The target was a MaoC family dehydratase from Alphaproteobacteria, possibly a single domain of the protein: MAGQPLPPINGYFFEDLEIGQRFASRRVTVTEDAIIRFALEWDPHAFHIDREEANESMFGGLIGSGLQTLLLTSRMLYDSGLFQGTALAGLGVGELRFLKPLLPGDTIGAVTEIVDKSVSRNPTRGKVRIRIQTLNQRGDLILSHTREMLLARRS

The starting design was an 86-residue minibinder: SPLTEEDFRYFMLIILLMEIKGEDEETREMIKEKIKKIKNPKLRKYLEALDEAAKEDDDDFEAGANVDPENNKIHAILGDEEFEIS

In silico complex, binder last:
Amino acid sequence: MAGQPLPPINGYFFEDLEIGQRFASRRVTVTEDAIIRFALEWDPHAFHIDREEANESMFGGLIGSGLQTLLLTSRMLYDSGLFQGTALAGLGVGELRFLKPLLPGDTIGAVTEIVDKSVSRNPTRGKVRIRIQTLNQRGDLILSHTREMLLARRS
Amino acid sequence: SPLTEEDFRYFMLIILLMEIKGEDEETREMIKEKIKKIKNPKLRKYLEALDEAAKEDDDDFEAGANVDPENNKIHAILGDEEFEIS
């Protein structure tokens, strides 16, 4: 009984994925308070924490740290359930591009695409490379990156 | 002892910084200071071990982790070794 939940509608095993499949996350709204609090701890450039200085900057206003956009993207991927119970590890991040700033009040979401698959040197594991694109409420692509994920295989 | 939401967030962010930071020594020192502030000793020890393993620079060496807040655990891999932190 305990070992037989409905598949948590959730995790895909390595064999369940096809190159080209796409998945969308739910969205999250990012407040100015969240932007300032994150930046004070992790990325304290003036244009992330000081509205007056940011207004005079090339950005013309306060913007969120790119690191915060990446963290939120990771959380949206996780919360999507795509790899719930089947992900073993993230092996690396690549092709990272910060394309537009995160702005106070933005609502963002992520679209994940399977772009490559290979079998790990440990045959009980499969590797997938995914491309994750983060979009705001205007449809702007603000962040794009890839991840290599190690997944459980069906056996 | 259950992992908190803050534990998962710190872990995820430290892992991301390790993966994207490249060769910036100032950022690496900040990461080490953040690891020392982690209250959960199993989590702190794993991150220290992961940082040491990354120095090997072996293309075939698989190392990394995955957070699983719904099951209150982190699954971690260092080559052929697997660990769970919960």

All structures here, and every gain, loss or tie in binding, were computational estimates rather than measurements.

The binder's first helix lay across a largely hydrophobic patch, with M12, L13, L16 and L17 against a surface formed by target F38, W42, L67, L70 and L71. Binder E5 paired with target R75, while binder E19 and I20 reached target G92, V93 and L96. From the second helix, binder K34 met target E41 and W42.

The binder's first strand ran beside a target strand, with a backbone hydrogen bond from binder A65 to target G90. Binder D68 and P69 met target Y78, and binder E62, D80 and E82 faced a basic cluster of target R121, R125 and K127.

Each variant carried one or more swaps in the binder and was compared with the reference, the best design up to that point.

## Variant 1: E62K/G64N

With E62K/G64N, the binder was predicted to bind far less tightly, and no reliable complex emerged. Binder E62, in a loop, had formed salt bridges with target R125 and K127 and a hydrogen bond with S120. Lysine would bring positive charge into that basic cluster. Asparagine also added bulk where binder G64 had skimmed target A89 and G90, so either swap could have been responsible.

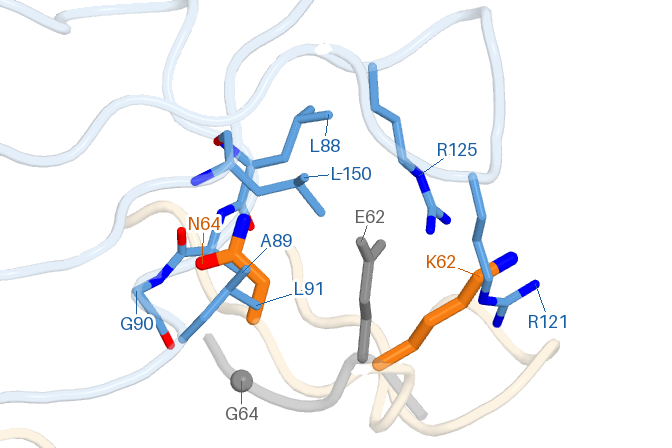
E62K/G64N laid onto the earlier design's pose near target A89, G90 and R125, with old side chains gray, new ones orange and target residues blue. Dashes in these pictures mark polar contacts in a single prediction; the text counts only contacts that most of the models share.

## Variant 2: K34V/N66F

K34V/N66F was computed to be strongly unfavorable, leaving the binder's placement uncertain. Binder K34 had made a salt bridge and a hydrogen bond with target E41, neither of which a valine side chain can supply. On the first strand, phenylalanine may have been too large where binder N66 had rested against target A87. The two effects could not be separated.

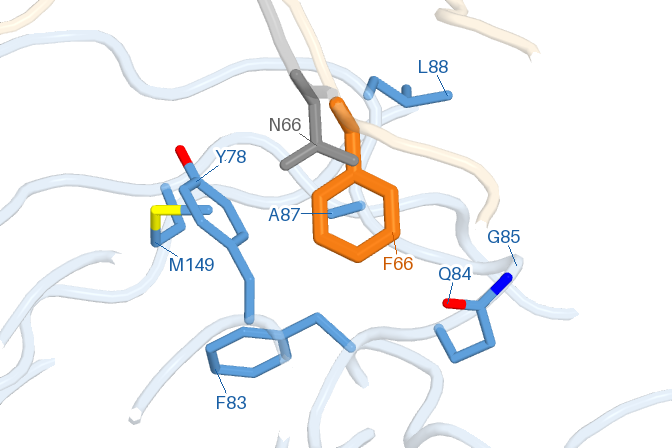
N66F near target Y78, Q84, A87 and L88.

## Variant 3: K34F

For K34F alone, the predicted binding was greatly weakened, again without a dependable pose. An aromatic ring might seem a good neighbor for target W42, but lysine had already touched that residue while also bonding to target E41. Losing the charged tip was a plausible cause here and in variant 2.

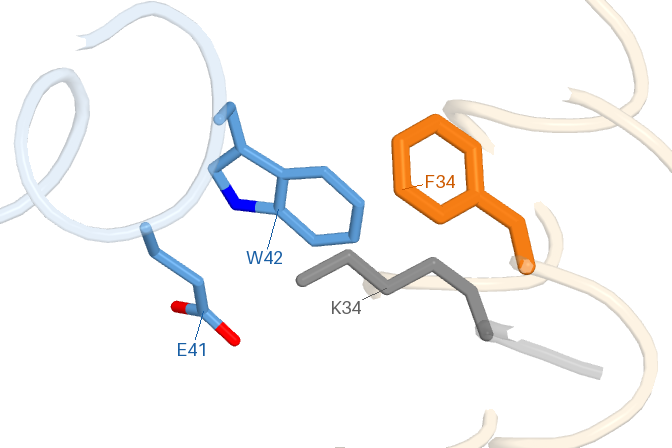
K34F beside target E41 and W42.

## Variant 4: E19M

In the modelled complex, E19M bound far more favorably and became the reference. At the end of the first helix, glutamate had lain against target G92 and V93 without a charged partner. Methionine contacted target L91 and G92, and the backbones of binder M19 and K21 both hydrogen-bonded to target V93. A flexible, nonpolar side chain probably let this segment settle closer to the target strand. Elsewhere, binder E70 gained contact with target Y78, and binder L17 drew away from target L67.

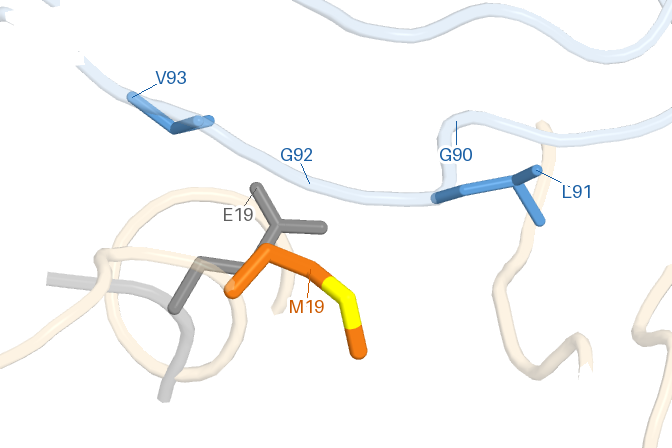
E19M along target G90, L91, G92 and V93.

## Variant 5: V67I

All told, V67I was expected to bind more weakly. Valine and isoleucine at this strand position both merely grazed target Y78. Binder E70, however, lost its backbone hydrogen bond and packing with that tyrosine, and binder H75 lost its bond to the backbone of target L88. The added methyl group may have nudged the neighboring loop without earning a contact in return.

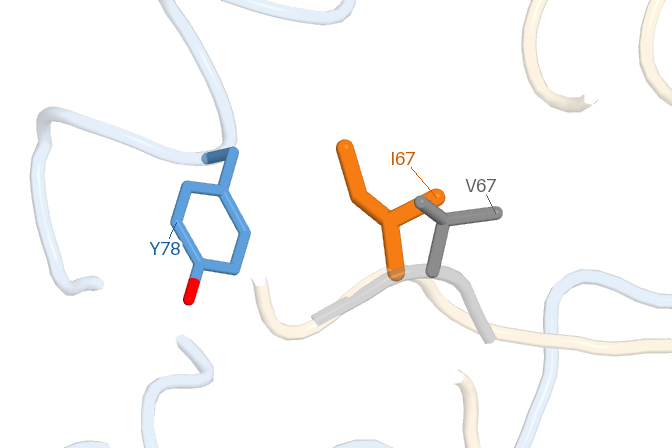
V67I next to target Y78.

## Variant 6: P2S/L13V/N66S

With P2S/L13V/N66S, the modelled binder held the target less tightly. Binder position 2 stayed clear of the interface, and S66 added hydrogen bonds to the backbone of target A87 and L88. In the first helix, V13 kept target W42 and L71 but no longer reached F38. The binder's E5 salt bridge and K21 backbone bond also disappeared. The shorter side chain at 13 was a suspect, though it was not isolated here.

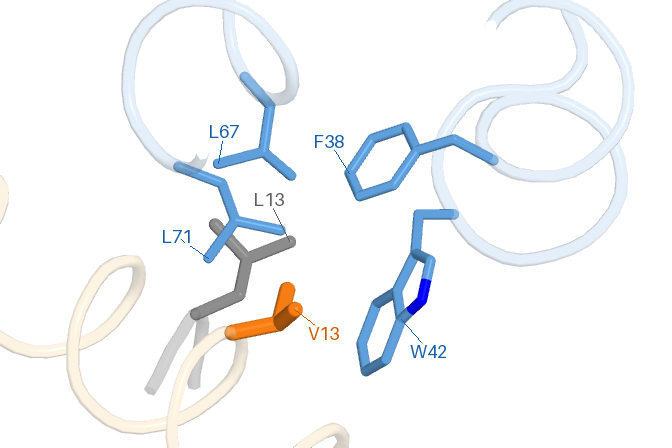
L13V among target F38, W42, L67 and L71.

## Variant 7: L16F/A65K/E70Q

L16F/A65K/E70Q was strongly unfavorable in the prediction, which settled on no trustworthy complex. Binder L16 had sat loosely near target L70, S74, V93 and R147, where a ring may not have fitted. Binder A65 had paired with target G90, and a long lysine could have crowded that junction. Glutamine removed the charge from binder E70, beside target Y78. No single swap could be blamed.

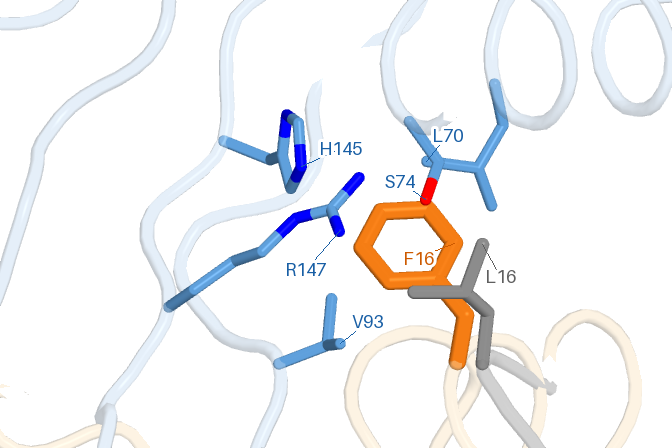
L16F laid onto the earlier design's pose near target L70, S74, V93 and R147.

## Variant 8: L17Y

For L17Y, the computed binding was much weaker than that of the reference. Leucine had only brushed target W42, L67 and L70, whereas tyrosine pressed against L67, and binder R9 and Y10 gained polar contacts with target E41. But binder I14 lost target W42, and both M19 and K21 lost their backbone bonds to target V93. The larger ring probably displaced the helix end from the target strand.

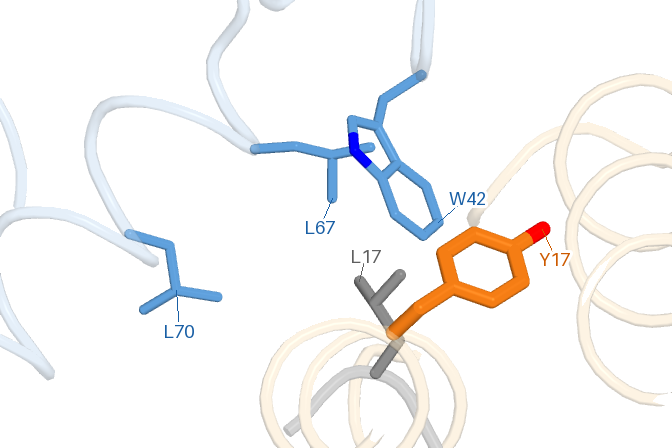
L17Y facing target W42, L67 and L70.

## Variant 9: I15H/E70K

In the models, I15H/E70K bound more favorably and became the reference. Binder I15, in the first helix, had made no lasting contact, while histidine lay against target G90 and hydrogen-bonded to its backbone. Binder K70 kept the glutamate's contacts with target Y78, and binder M19 gained packing with target V93. The histidine bond offered a plausible explanation, but neither swap was tested alone.

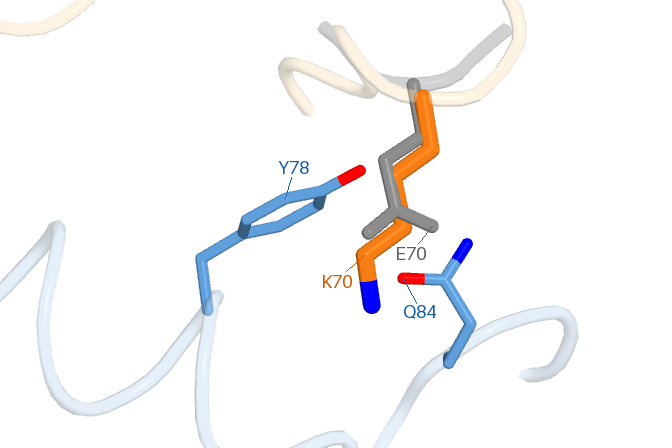
E70K near target Y78 and Q84.

## Variant 10: L13V

On balance, L13V alone was predicted to bind far more weakly. Valine again fell short of target F38. Binder L16 and L17 gained hydrophobic contacts, but earlier in the helix E5, R9 and M12 lost theirs with target R75, L71 and S74, respectively. Leucine's reach seemed to matter for seating the helix, and valine's lower helix propensity may have added to the cost.

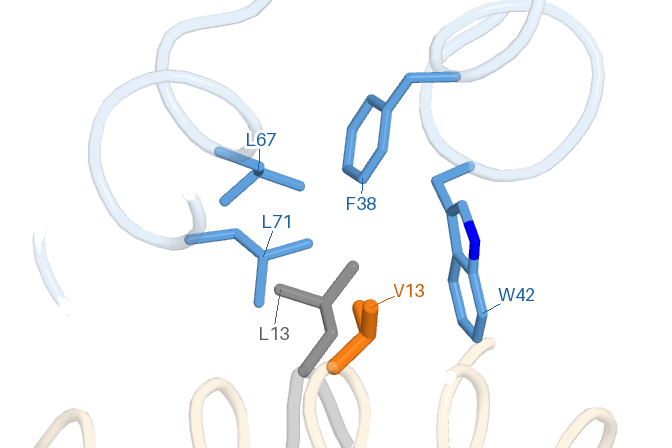
L13V with target F38, W42, L67 and L71.

## Variant 11: E5Q/N66L/E82D

With E5Q/N66L/E82D, the binder appeared in the models to bind less tightly. Neutral binder Q5 gave up the salt bridge to target R75. Binder L66 kept target A87 but lost L88, and the shorter binder D82, on the third strand, kept its salt bridge to target R125 without packing against it. Each swap shed something, so the cause remained unresolved.

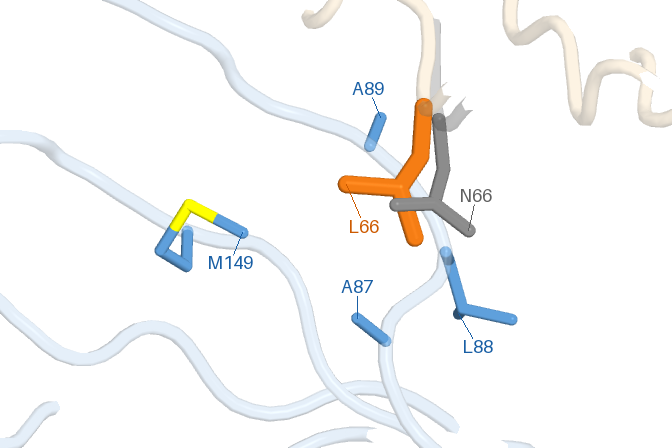
N66L beside target A87, L88 and A89.

## Variant 12: Y46Q/P69F/H75N

Y46Q/P69F/H75N was computed to be favorable and became the reference. Binder P69 had touched only target Y78. Phenylalanine in this loop contacted both Y78 and R75 of the target, and its backbone hydrogen-bonded to Y78. An aromatic ring suits such tyrosine and arginine surfaces, although its contribution was not isolated. Binder position 46, in the third helix, remained away from the target, and N75 had less contact with target L88 than histidine had.

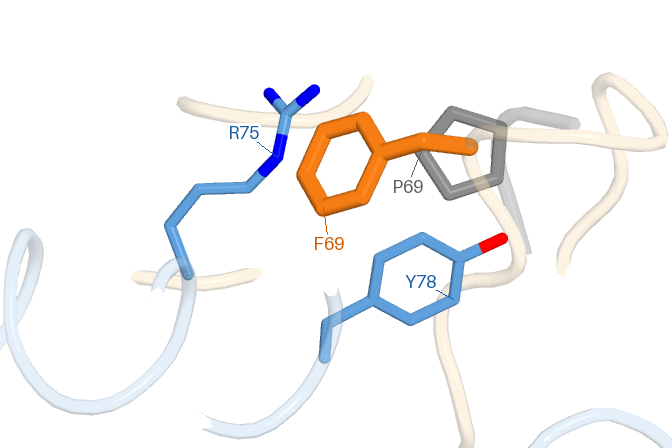
P69F with target R75 and Y78.

## Variant 13: L13V/K42E

For L13V/K42E, the predicted binding was weakened. Binder position 42, in the third helix, had no persistent target contact with either charge. Binder V13 once more missed target F38, and the hydrogen bonds from binder K21 to target V93 and binder D68 to target Y78 were lost. Given variant 10, the valine was the likelier cause.

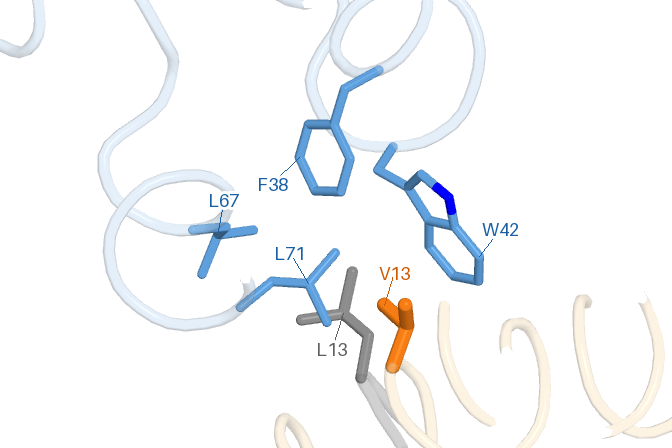
L13V near target F38, W42, L67 and L71.

## Variant 14: L13V

Modelled alone on the current reference, L13V bound less favorably. Binder L16, L17 and I77 picked up contacts with target L71, L67 and L150, respectively, but these apparently did not compensate for losing target F38. The penalty was smaller than in variant 10, and K42E was not needed to produce it.

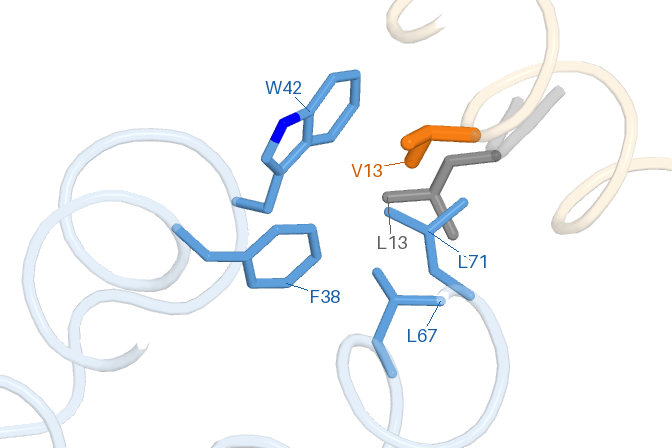
L13V amid target F38, W42, L67 and L71.

## Variant 15: M30F

Overall, M30F was expected to bind about as well as the reference, which stayed in place. Methionine in the second helix had made only glancing contact with target W42 and L67, whereas phenylalanine lay against both. The hydrophobic patch accommodated the ring, but the contacts did not explain why no gain followed.

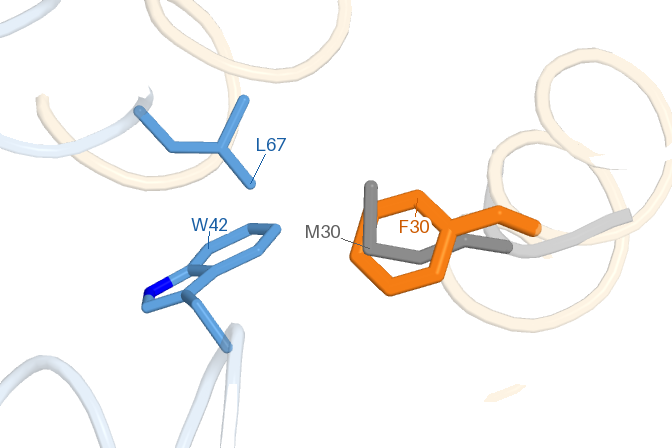
M30F against target W42 and L67.

## Variant 16: M30F/N66S

With M30F/N66S, the binder was predicted to bind about as tightly, and neither swap was kept. Binder F30 again met target W42 and L67. Binder S66 traded asparagine's packing against target A87 for faint contact with A87, L88 and A89, without the hydrogen bonds of variant 6. Since M30F alone had been neutral, serine appeared to be tolerated here.

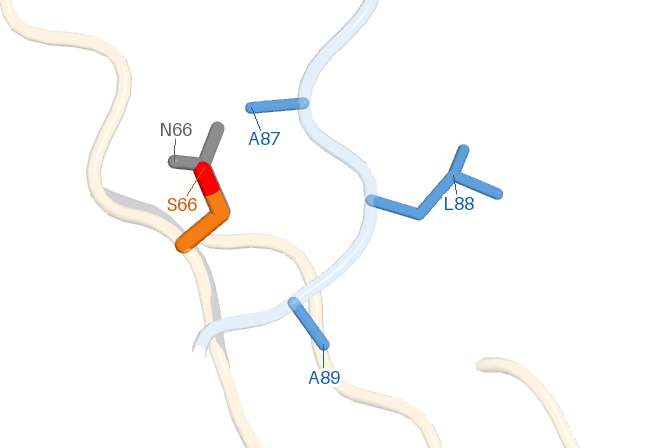
N66S alongside target A87, L88 and A89.

## Variant 17: V67I

V67I had essentially no computed effect on this reference and was not kept. Unlike valine, isoleucine now lay against target Y78 and made a backbone hydrogen bond to it. Binder D68 and F69 lost their own bonds to that tyrosine, and binder E62 lost its salt bridge to target K127. Gains and losses seemed to cancel. The contrast with variant 5 suggested that this swap's effect depended on the surrounding residues.

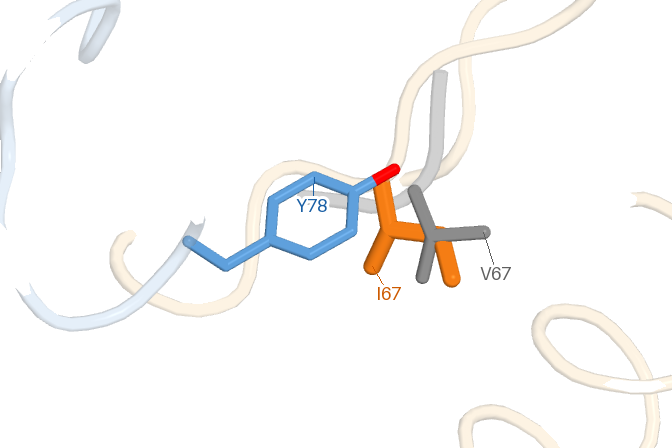
V67I beside target Y78.

## The final design

The best design was variant 12, which carried I15H/E19M/Y46Q/P69F/E70K/H75N: SPLTEEDFRYFMLIHLLMMIKGEDEETREMIKEKIKKIKNPKLRKQLEALDEAAKEDDDDFEAGANVDFKNNKINAILGDEEFEIS

Its modelled interface was confident, and it was predicted to bind far better than the starting design.

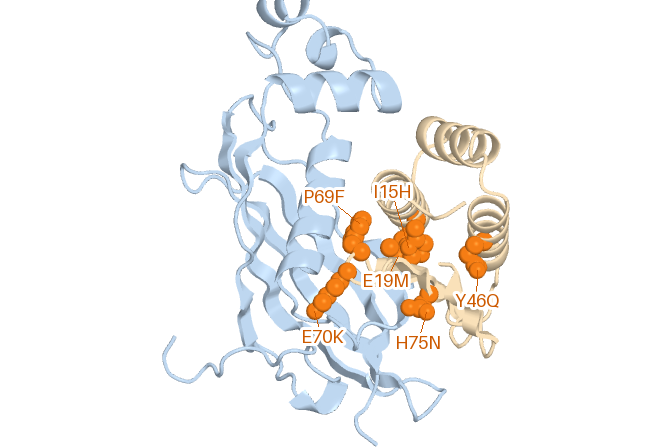
The whole final complex, with the target pale blue, the binder pale orange and side chains that differ from the start as orange spheres.

## What the target wanted

On the hydrophobic patch, the predictions favored leucine at binder position 13, long enough to reach target F38 as well as W42 and L71. Valine there and tyrosine at binder position 17 were swaps to avoid, while extra aromatic contact at position 30 brought nothing.

Along the target strand from G90 to V93, they favored a flexible, nonpolar methionine at binder position 19, the only improvement traced to a single swap. The final design bonded to this strand through the backbones of binder M19, K21 and A65. Histidine at binder position 15, and F69 and K70 beside target Y78, belonged to favorable combinations, though none was tested alone.

Among the charged residues, the predictions favored keeping lysine at binder position 34, next to target E41 and W42. They were also consistent with keeping binder E5 opposite target R75, and E62 and E82 at the basic cluster, though those were changed only alongside other swaps. Larger side chains at binder positions 16, 64, 65 and 66 appeared only in unfavorable combinations and called for caution.